# A nanobody against the strands and loops of an S24 family peptidase

The surface covered by this nanobody lay on an S24 family peptidase from Lactococcus lactis subsp. cremoris. It consisted of strands rich in isoleucine, the short loops beside them, and a few charged side chains. Nothing was tested at the bench: all structures and effects on binding were computed.

Target sequence: MYWDKQVNYDIGIPIKGDSMEPEFHYGQTALIKYQSSPDYDGQVCAVDNVSMGNAFIKCVTVEEDGLLLQSLNIEEGQNGERKFPDIKLYWDDNPRIIGKVVAAFTPIEIDFLFKNLEL

Starting nanobody: QVQLQESGGGLVQAGGSLRLSCAASGRTYSIYSMGWFRQAPGTEREFVAAILIPYDSTYYADSVKGRFTISIDKAKNTVYLQMNSLKPEDTAVYYCAARGISDDGSPYEYWGQGTQVTVSS

This is the structural model for those sequences.
Amino acid sequence: MYWDKQVNYDIGIPIKGDSMEPEFHYGQTALIKYQSSPDYDGQVCAVDNVSMGNAFIKCVTVEEDGLLLQSLNIEEGQNGERKFPDIKLYWDDNPRIIGKVVAAFTPIEIDFLFKNLEL
Amino acid sequence: QVQLQESGGGLVQAGGSLRLSCAASGRTYSIYSMGWFRQAPGTEREFVAAILIPYDSTYYADSVKGRFTISIDKAKNTVYLQMNSLKPEDTAVYYCAARGISDDGSPYEYWGQGTQVTVSS
Repeated sequence: MYWDKQVNYDIGIPIKGDSMEPEFHYGQTALIKYQSSPDYDGQVCAVDNVSMGNAFIKCVTVEEDGLLLQSLNIEEGQNGERKFPDIKLYWDDNPRIIGKVVAAFTPIEIDFLFKNLEL
Repeated sequence: QVQLQESGGGLVQAGGSLRLSCAASGRTYSIYSMGWFRQAPGTEREFVAAILIPYDSTYYADSVKGRFTISIDKAKNTVYLQMNSLKPEDTAVYYCAARGISDDGSPYEYWGQGTQVTVSS
């Protein structure tokens, strides 16, 4: 059982979409270890677009002019287009990498979970 | 679930200073970020500043960098906006906003009633 190992993390982020299926599911909480850049291209990280109030959990690649965010879910819509297309955030968009995802779990009680997060 | 109450607005001459406050109440443990937006008549609401509570990280619109400072008193669940070197174009209703965080891009969901800031030339 992988949860009998210590997992170092800083914050939990609720998952409320399916763009990272099949690896991450609606209702899980992703555990994030703070860091300002991925360890490698395509690492699953949390990214915040602070001025818009948008956050993402995606595969993140740092490019010269911004961040490339890619979804694990390759599902296509009615037109054959990707349901979750790649997202490019340019440096002028003020994107912030929150950190890398180190685990995900389904919480028992949301109030219990959030009471353990330091503010 | 979260209620926000702004205070500190008013009339000030150009070059002056004001300090806005925003007190949060309710389920405040769910708040990831608090910030300030503003809206002048006939314009869209625009981002001013935000603080990411877990990191104590601050962000500013280019138009206010170097003049405005956002800070938080976590014990009081109160966010402040210190506005220095005010200009007539800073005239607007200032709204406090708060959000949780999730991967679906949930925007700021809690808003105060607004406080008027008027900068006379």

Residues are numbered sequentially along each chain, without an antibody numbering scheme. At the start, the binder's third hypervariable loop, CDR3, hydrogen-bonded to target backbone at Pro14, Lys16, Gly17, Val50 and Ala55, and formed a salt bridge with target Asp48. CDR2 covered target Tyr34, Val50, Arg96 and Ile98, CDR1 reached Ile11 and Asp48, and the framework rested on Ser51. Each variant was built on the running best and compared with it.

## Around the rim of the site

Y55V with Y108Q deserved a look because it impaired predicted binding relative to the starting design. Binder Tyr55 had lain against target Tyr34, Arg96 and Ile98, while binder Tyr108 had touched target Gly53 and hydrogen-bonded to the Val50 backbone. The variant could not be placed reliably. Losing two broad rings may have cost too much contact surface.

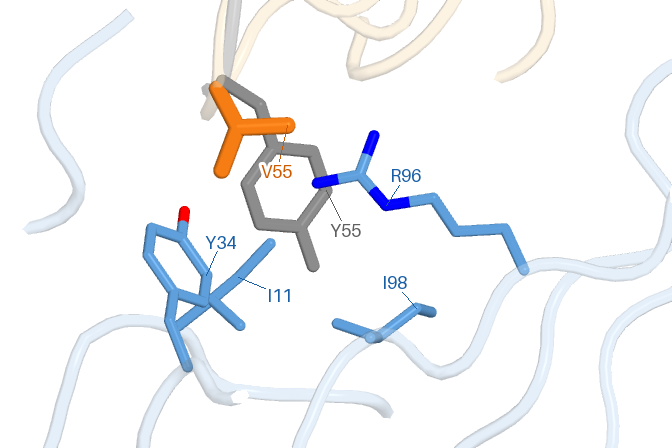
Y55V laid onto the earlier design's pose, with the old side chain gray, the new one orange, and target Ile11, Tyr34, Arg96 and Ile98 blue. Throughout, dashed lines are the polar contacts of just the one model drawn; the text follows the consensus of the predictions, so the two can differ.

Given L52Q and S106F, predicted binding dropped. Binder Leu52 had rested on target Val50, whereas binder Ser106 had only grazed target Gly53. No dependable pose emerged. A polar amide may have suited the valine less well than leucine did, although the bulky phenylalanine could also have been responsible.

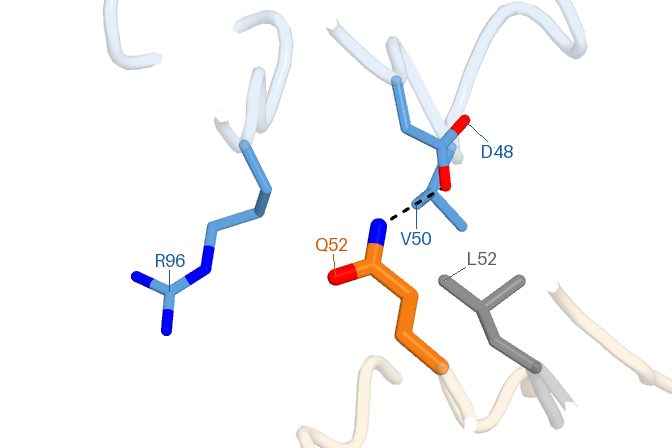
L52Q beside target Asp48, Val50 and Arg96.

With S57N, D103N and G105L, the binder was predicted to underperform the running best. Binder Ser57 had hydrogen-bonded to target Arg96. In CDR3, Asp103 had bonded to the target backbone at Pro14, Lys16 and Gly17, and Gly105 at Ala55. Several bonds that depend on precise geometry were therefore at risk, but the new pose was too uncertain to show which suffered.

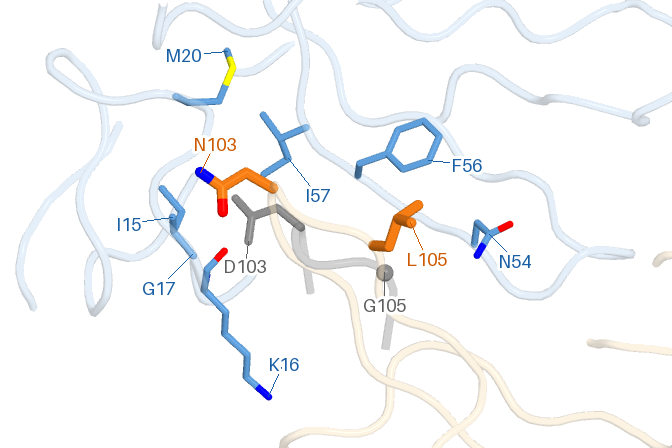
D103N and G105L near target Ile15, Lys16, Gly17, Asn54 and Ile57.

The combination of Y32N, G105R and P107L was of interest because it weakened modelled binding. Binder Tyr32 had covered target Ile11 and hydrogen-bonded to Asp48, a double role that the shorter asparagine probably could not fill. Binder Gly105 had bonded to target Ala55, and binder Pro107 had brushed target Met52 and Gly53. Without a trustworthy pose, the cause stayed open.

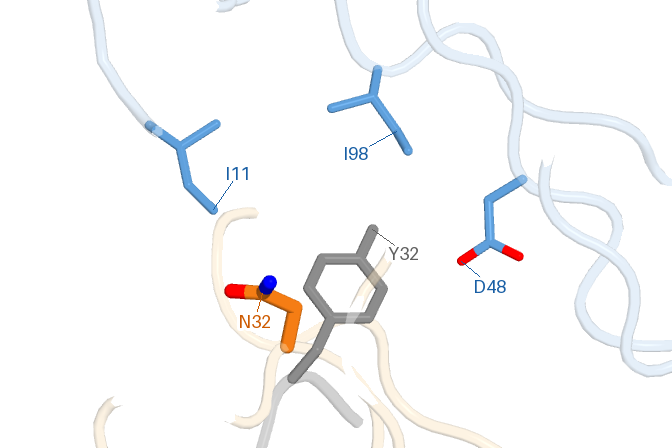
Y32N beside target Ile11, Asp48 and Ile98.

## CDR3 and the neighboring CDR2 patch

Predicted binding, given D103S and P107G, rose sharply. Binder Ser103 kept the hydrogen bonds to the target backbone at Pro14 and Lys16 and the contact with Ile57, but gave up Ile15 and Gly17. Binder Gly107 gained a backbone hydrogen bond to target Asn54. The backbone bond to target Ala55 passed from binder Gly105 to Asp104, which left target Lys16. Binder Tyr108 also reached target Met52, while binder Tyr55 lost target Ile98.

Glycine has the flexibility and backbone NH that proline lacks, and serine is easier to bury than a charged aspartate, so either may have helped the loop settle. Both changes were carried forward in the new running best.

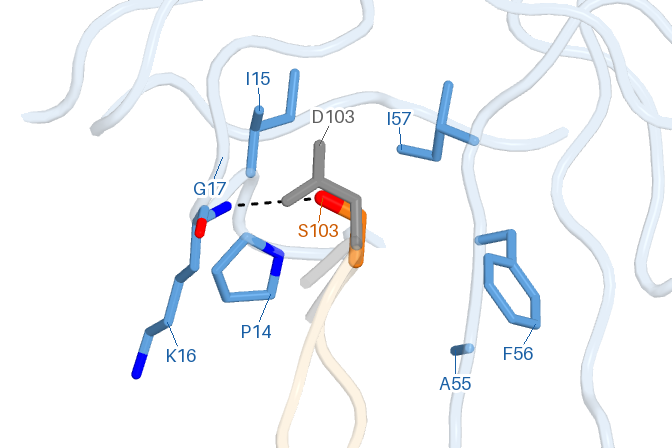
D103S among target Pro14, Ile15, Lys16, Gly17 and Ile57.

Carrying Y59G and S106P, the binder fell far short of the running best in the predictions. Binder Tyr59 had lain against target Val50 and Asn94 and hydrogen-bonded to Arg96, and glycine scarcely reached any of them. Binder position 106 only skimmed target Asn54 before and after, and binder Tyr55 regained target Ile98. The missing side chain at 59 was the likelier cause, though proline could have strained CDR3.

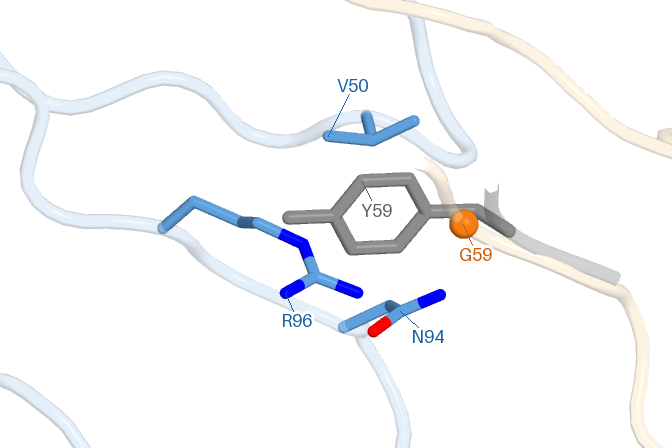
Y59G facing target Val50, Asn94 and Arg96.

R99Q, S103N and D104W merited attention because together they greatly impaired predicted binding. Neutral glutamine could not reproduce the salt bridge from binder Arg99 to target Asp48. Binder Ser103 had fitted against the target backbone, and binder Asp104 had bonded to target Ser19 and Ala55. Larger residues might have crowded that stretch, but no reliable pose was available to confirm this.

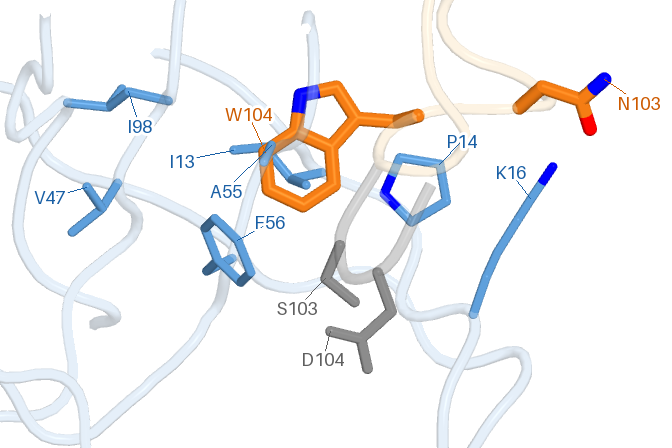
D104W and S103N laid onto the earlier design's pose, near target Ile13, Pro14, Lys16 and Ala55.

With R99M and S102T, computed binding dropped steeply, and the binder's placement became uncertain. Methionine preserved much of binder Arg99's length but none of the charge that had paired with target Asp48, which again suggested a role for the salt bridge. However, threonine also added a branch where binder Ser102 had sat against target Pro14 and Lys16.

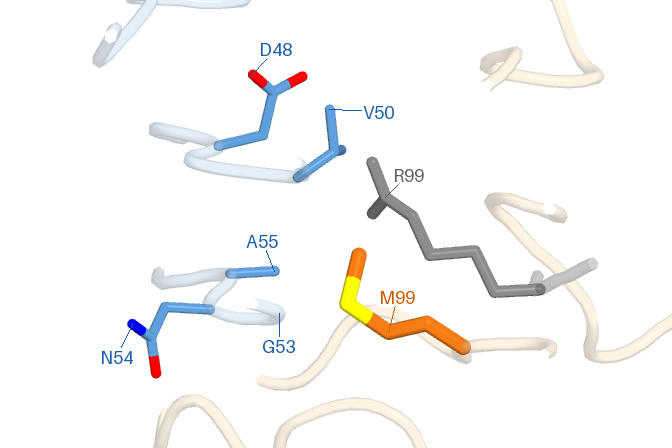
R99M near target Asp48, Val50, Gly53 and Ala55.

The variant with Y29H and S102N was predicted to underperform the running best by a wide margin. Binder position 29 made no lasting contact in either form. Binder Asn102 still touched target Pro14 but lost Lys16, and the backbone bond between binder Asp104 and target Ala55 disappeared. A larger residue at 102 may thus have displaced the adjoining loop.

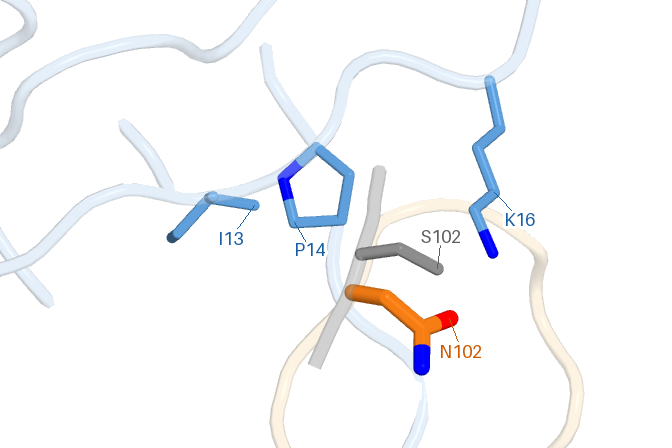
S102N beside target Ile13, Pro14 and Lys16.

P54E, Y55I and S103M were worth examining because they reduced expected binding. Binder position 54 remained at the fringe of target Tyr34, while binder Ile55 kept that tyrosine as a partner but lost target Arg96. Binder Met103 lay against target Phe56 and Ile57, without serine's hydrogen bonds to Pro14 and Lys16. The added hydrophobic contact apparently did not repay these losses.

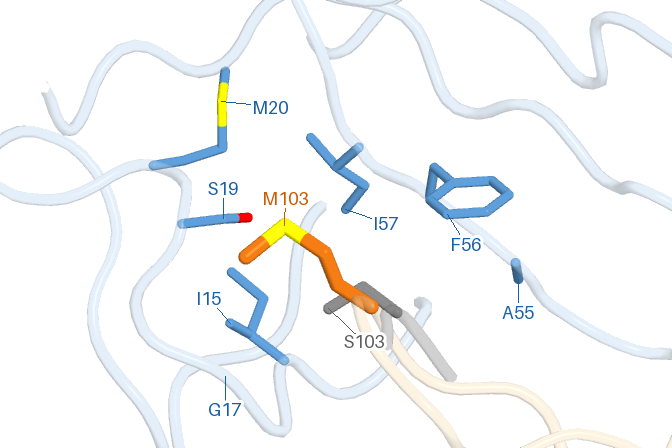
S103M among target Ile15, Gly17, Phe56 and Ile57.

Given S103R and D104A, modelled binding fell a long way, and no convincing pose remained. The two original binder residues had tied CDR3 to target Pro14, Lys16, Ser19 and Ala55. Arginine was plausibly too long for serine's place, and alanine had no polar side chain to offer target Ser19.

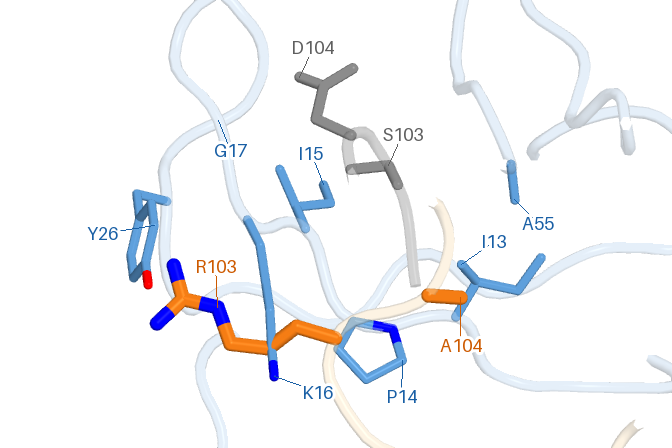
S103R and D104A laid onto the earlier design's pose, near target Pro14, Ile15, Lys16 and Ala55.

## The surface around target Val50 and Arg96

With Y55F, R99Q and Y108L, the binder was predicted to do far worse than the running best. Phenylalanine retained the ring that binder Tyr55 had set against target Tyr34 and Arg96. The other changes removed the charge facing target Asp48 and the tyrosine that had bonded to the target's Val50 backbone and covered Met52 and Gly53. Those seemed the heavier losses, although the new contacts could not be established.

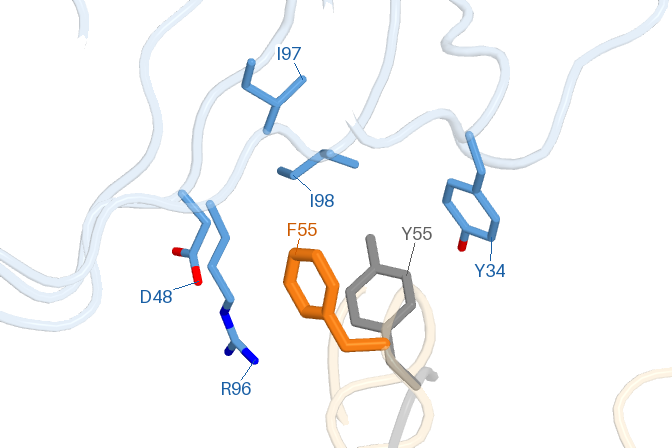
Y55F near target Tyr34, Arg96 and Ile98.

S57P, D104S and Y108E were notable because they severely impaired computed binding. All three original binder residues had made hydrogen bonds to the target: Ser57 to Arg96, Asp104 to Ser19 and Ala55, and Tyr108 to Val50. The pose was unresolved, but proline's lack of a hydroxyl and glutamate's lack of a ring were both plausible costs.

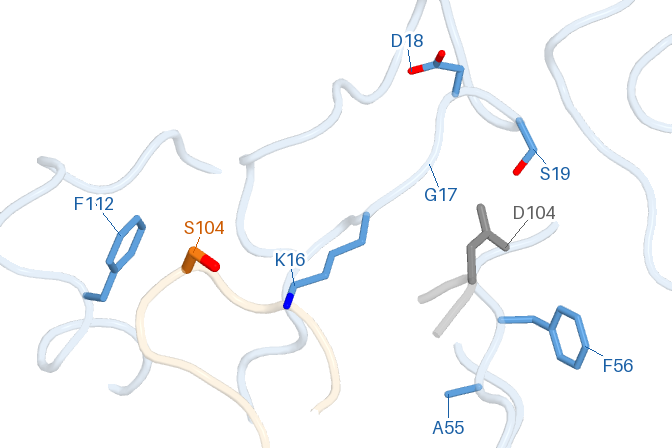
D104S laid onto the earlier design's pose, near target Lys16, Ser19 and Ala55.

Given L52M, Y55K and Y59D, predicted binding rose. The binder's new Met52 rested on target Val50 as leucine had, and binder Lys55 kept target Tyr34 while leaving Arg96. Binder Asp59 stayed against target Val50, lost the contact with Asn94, and replaced tyrosine's hydrogen bond to Arg96 with a salt bridge. Framework Phe47 of the binder also gained contact with target Val50.

Pairing the arginine's charge while keeping the valine covered was a reasonable explanation, though no change was tested alone. All three joined the running best.

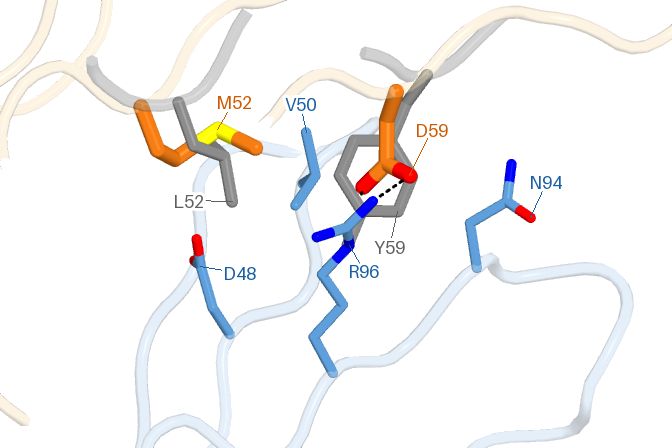
Y59D and L52M facing target Asp48, Val50, Asn94 and Arg96.

## Along the strands at target Ile11 and Ala55

Bearing Y32K and S102R, the binder trailed far behind the running best in predicted binding. Binder Tyr32 had covered target Ile11, and binder Ser102 had adjoined target Pro14 and Lys16. No secure pose was found. Placing one positive charge by a hydrophobic residue and another by a lysine may have been unfavorable at both sites.

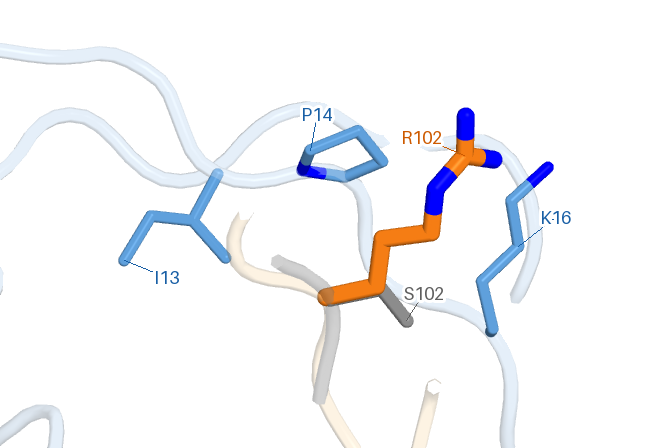
S102R beside target Ile13, Pro14 and Lys16.

K55F, G105N and Y108Q deserved a look because they greatly weakened modelled binding. Binder Lys55 had leaned on target Tyr34, and binder Gly105 had made only glancing contact with target Asn54 and Ala55. Binder Tyr108 had more to lose, at target Val50, Met52 and Gly53. Its replacement was the leading suspect, but the variant could not be positioned with confidence.

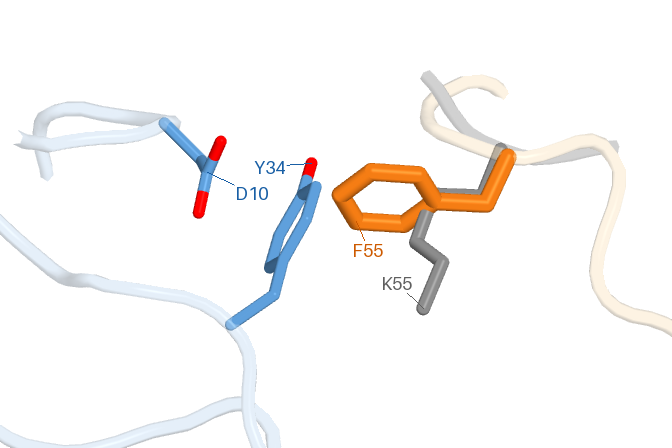
K55F laid onto the earlier design's pose, near target Asp10 and Tyr34.

With D56G and G105Q, predicted binding increased. Binder position 56 had no persistent target contact before or after, so contacts did not explain any part it played. Binder Gln105 lay against target Ala55 and took over the backbone bond to it from binder Asp104. Binder Ser103 gained contact with target Ile15 and a backbone bond to Ile57. Binder Pro54 reached target Ile11, while binder Ser102 lost target Pro14.

CDR3 appeared to have paired more fully with the target backbone. Both changes were kept in the running best.

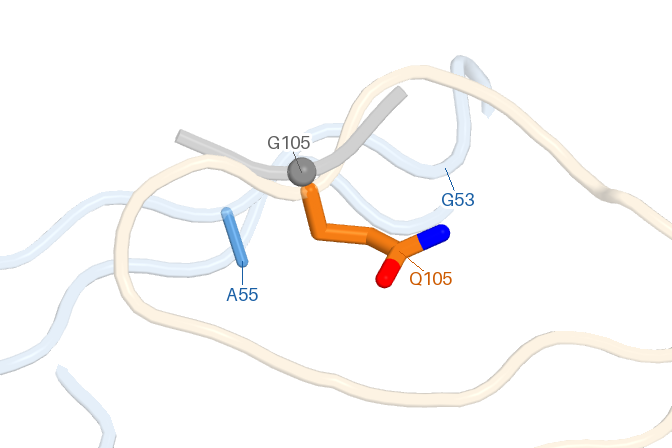
G105Q beside target Gly53 and Ala55.

The variant with D104W and G107W was computed to bind far less well than the running best. Binder Asp104 by then only brushed target Lys16 and Ala55, but binder Gly107 used its backbone to bond to target Gly53 and Asn54. Such a close approach probably left little room for tryptophan, although no reliable structure showed a clash.

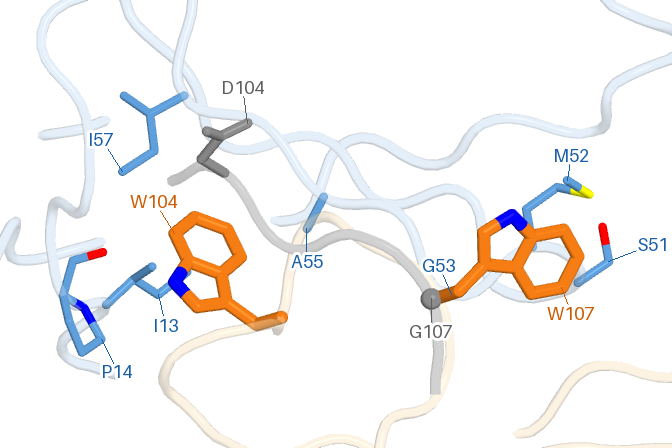
D104W and G107W laid onto the earlier design's pose, near target Pro14, Met52, Gly53 and Ala55.

K55Q, S103A and Y108L were of interest because they sharply reduced predicted binding. Binder Lys55 had touched target Tyr34, and binder Ser103 had bonded to the target backbone at Pro14, Lys16 and Ile57. Alanine and leucine lacked the hydroxyls that had presumably engaged target Lys16 and Val50, respectively. The pose was uncertain, and the contributions could not be separated.

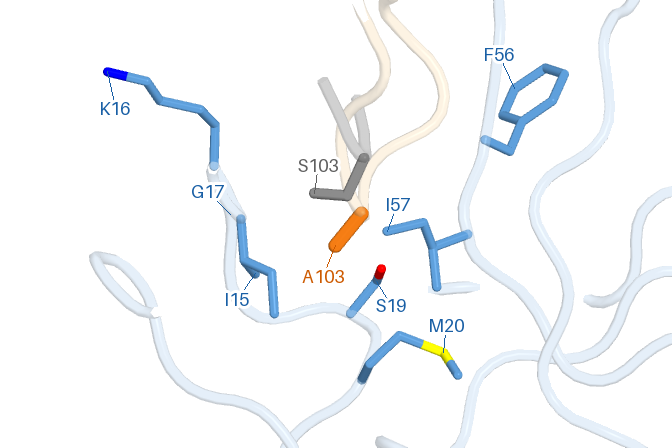
S103A among target Ile15, Lys16, Gly17 and Ile57.

## The interface as a whole

The best design overall carried L52M, Y55K, D56G, Y59D, D103S, G105Q and P107G. It was predicted to bind far better than the starting nanobody, and its interface was modelled with confidence.

Final nanobody: QVQLQESGGGLVQAGGSLRLSCAASGRTYSIYSMGWFRQAPGTEREFVAAIMIPKGSTDYADSVKGRFTISIDKAKNTVYLQMNSLKPEDTAVYYCAARGISSDQSGYEYWGQGTQVTVSS

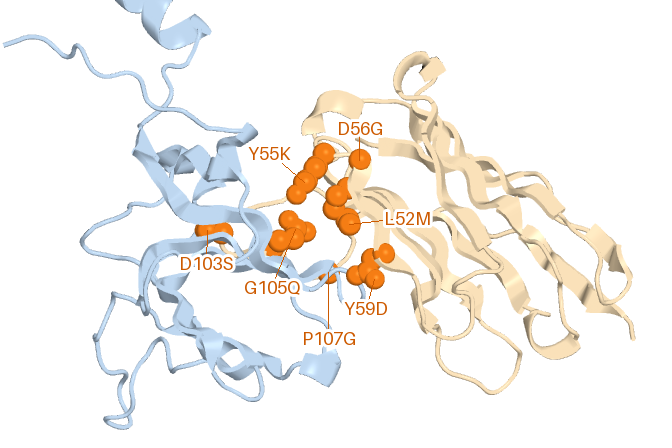
The final complex, with the target pale blue, the binder pale orange, and side chains that differ from the start as orange spheres.

The predictions favored a CDR3 that followed the target's backbone closely. This meant a small hydroxyl-bearing residue at binder position 103 to meet target Pro14, Lys16 and Ile57, glutamine at 105 against target Ala55, and glycine at 107 beside target Gly53 and Asn54. Around them, the favored binder kept a positive Arg99 for target Asp48, a small Ser102 by target Lys16, and the ring and hydroxyl of Tyr108 for the target's Val50 loop. Binder Ile101 supplied hydrophobic contact with target Ile13 and Ala55, but was never varied.

Outside CDR3, the predictions favored binder Tyr32 over target Ile11, and hydrophobic cover for target Val50 from binder Phe47 and Met52. Binder position 59 was best served by a side chain able to touch that valine and reach a polar partner. For Asp59, the partner was initially target Arg96, but in the final model it was Asn94. Binder position 55 did not need a ring to stay against target Tyr34.

The predictions argued against bulky residues at binder positions 102, 103 and 107, neutralizing Arg99, replacing Tyr32 or Tyr108, and removing the side chain at 59. Because every variant combined changes, these preferences remained inferences about the individual positions.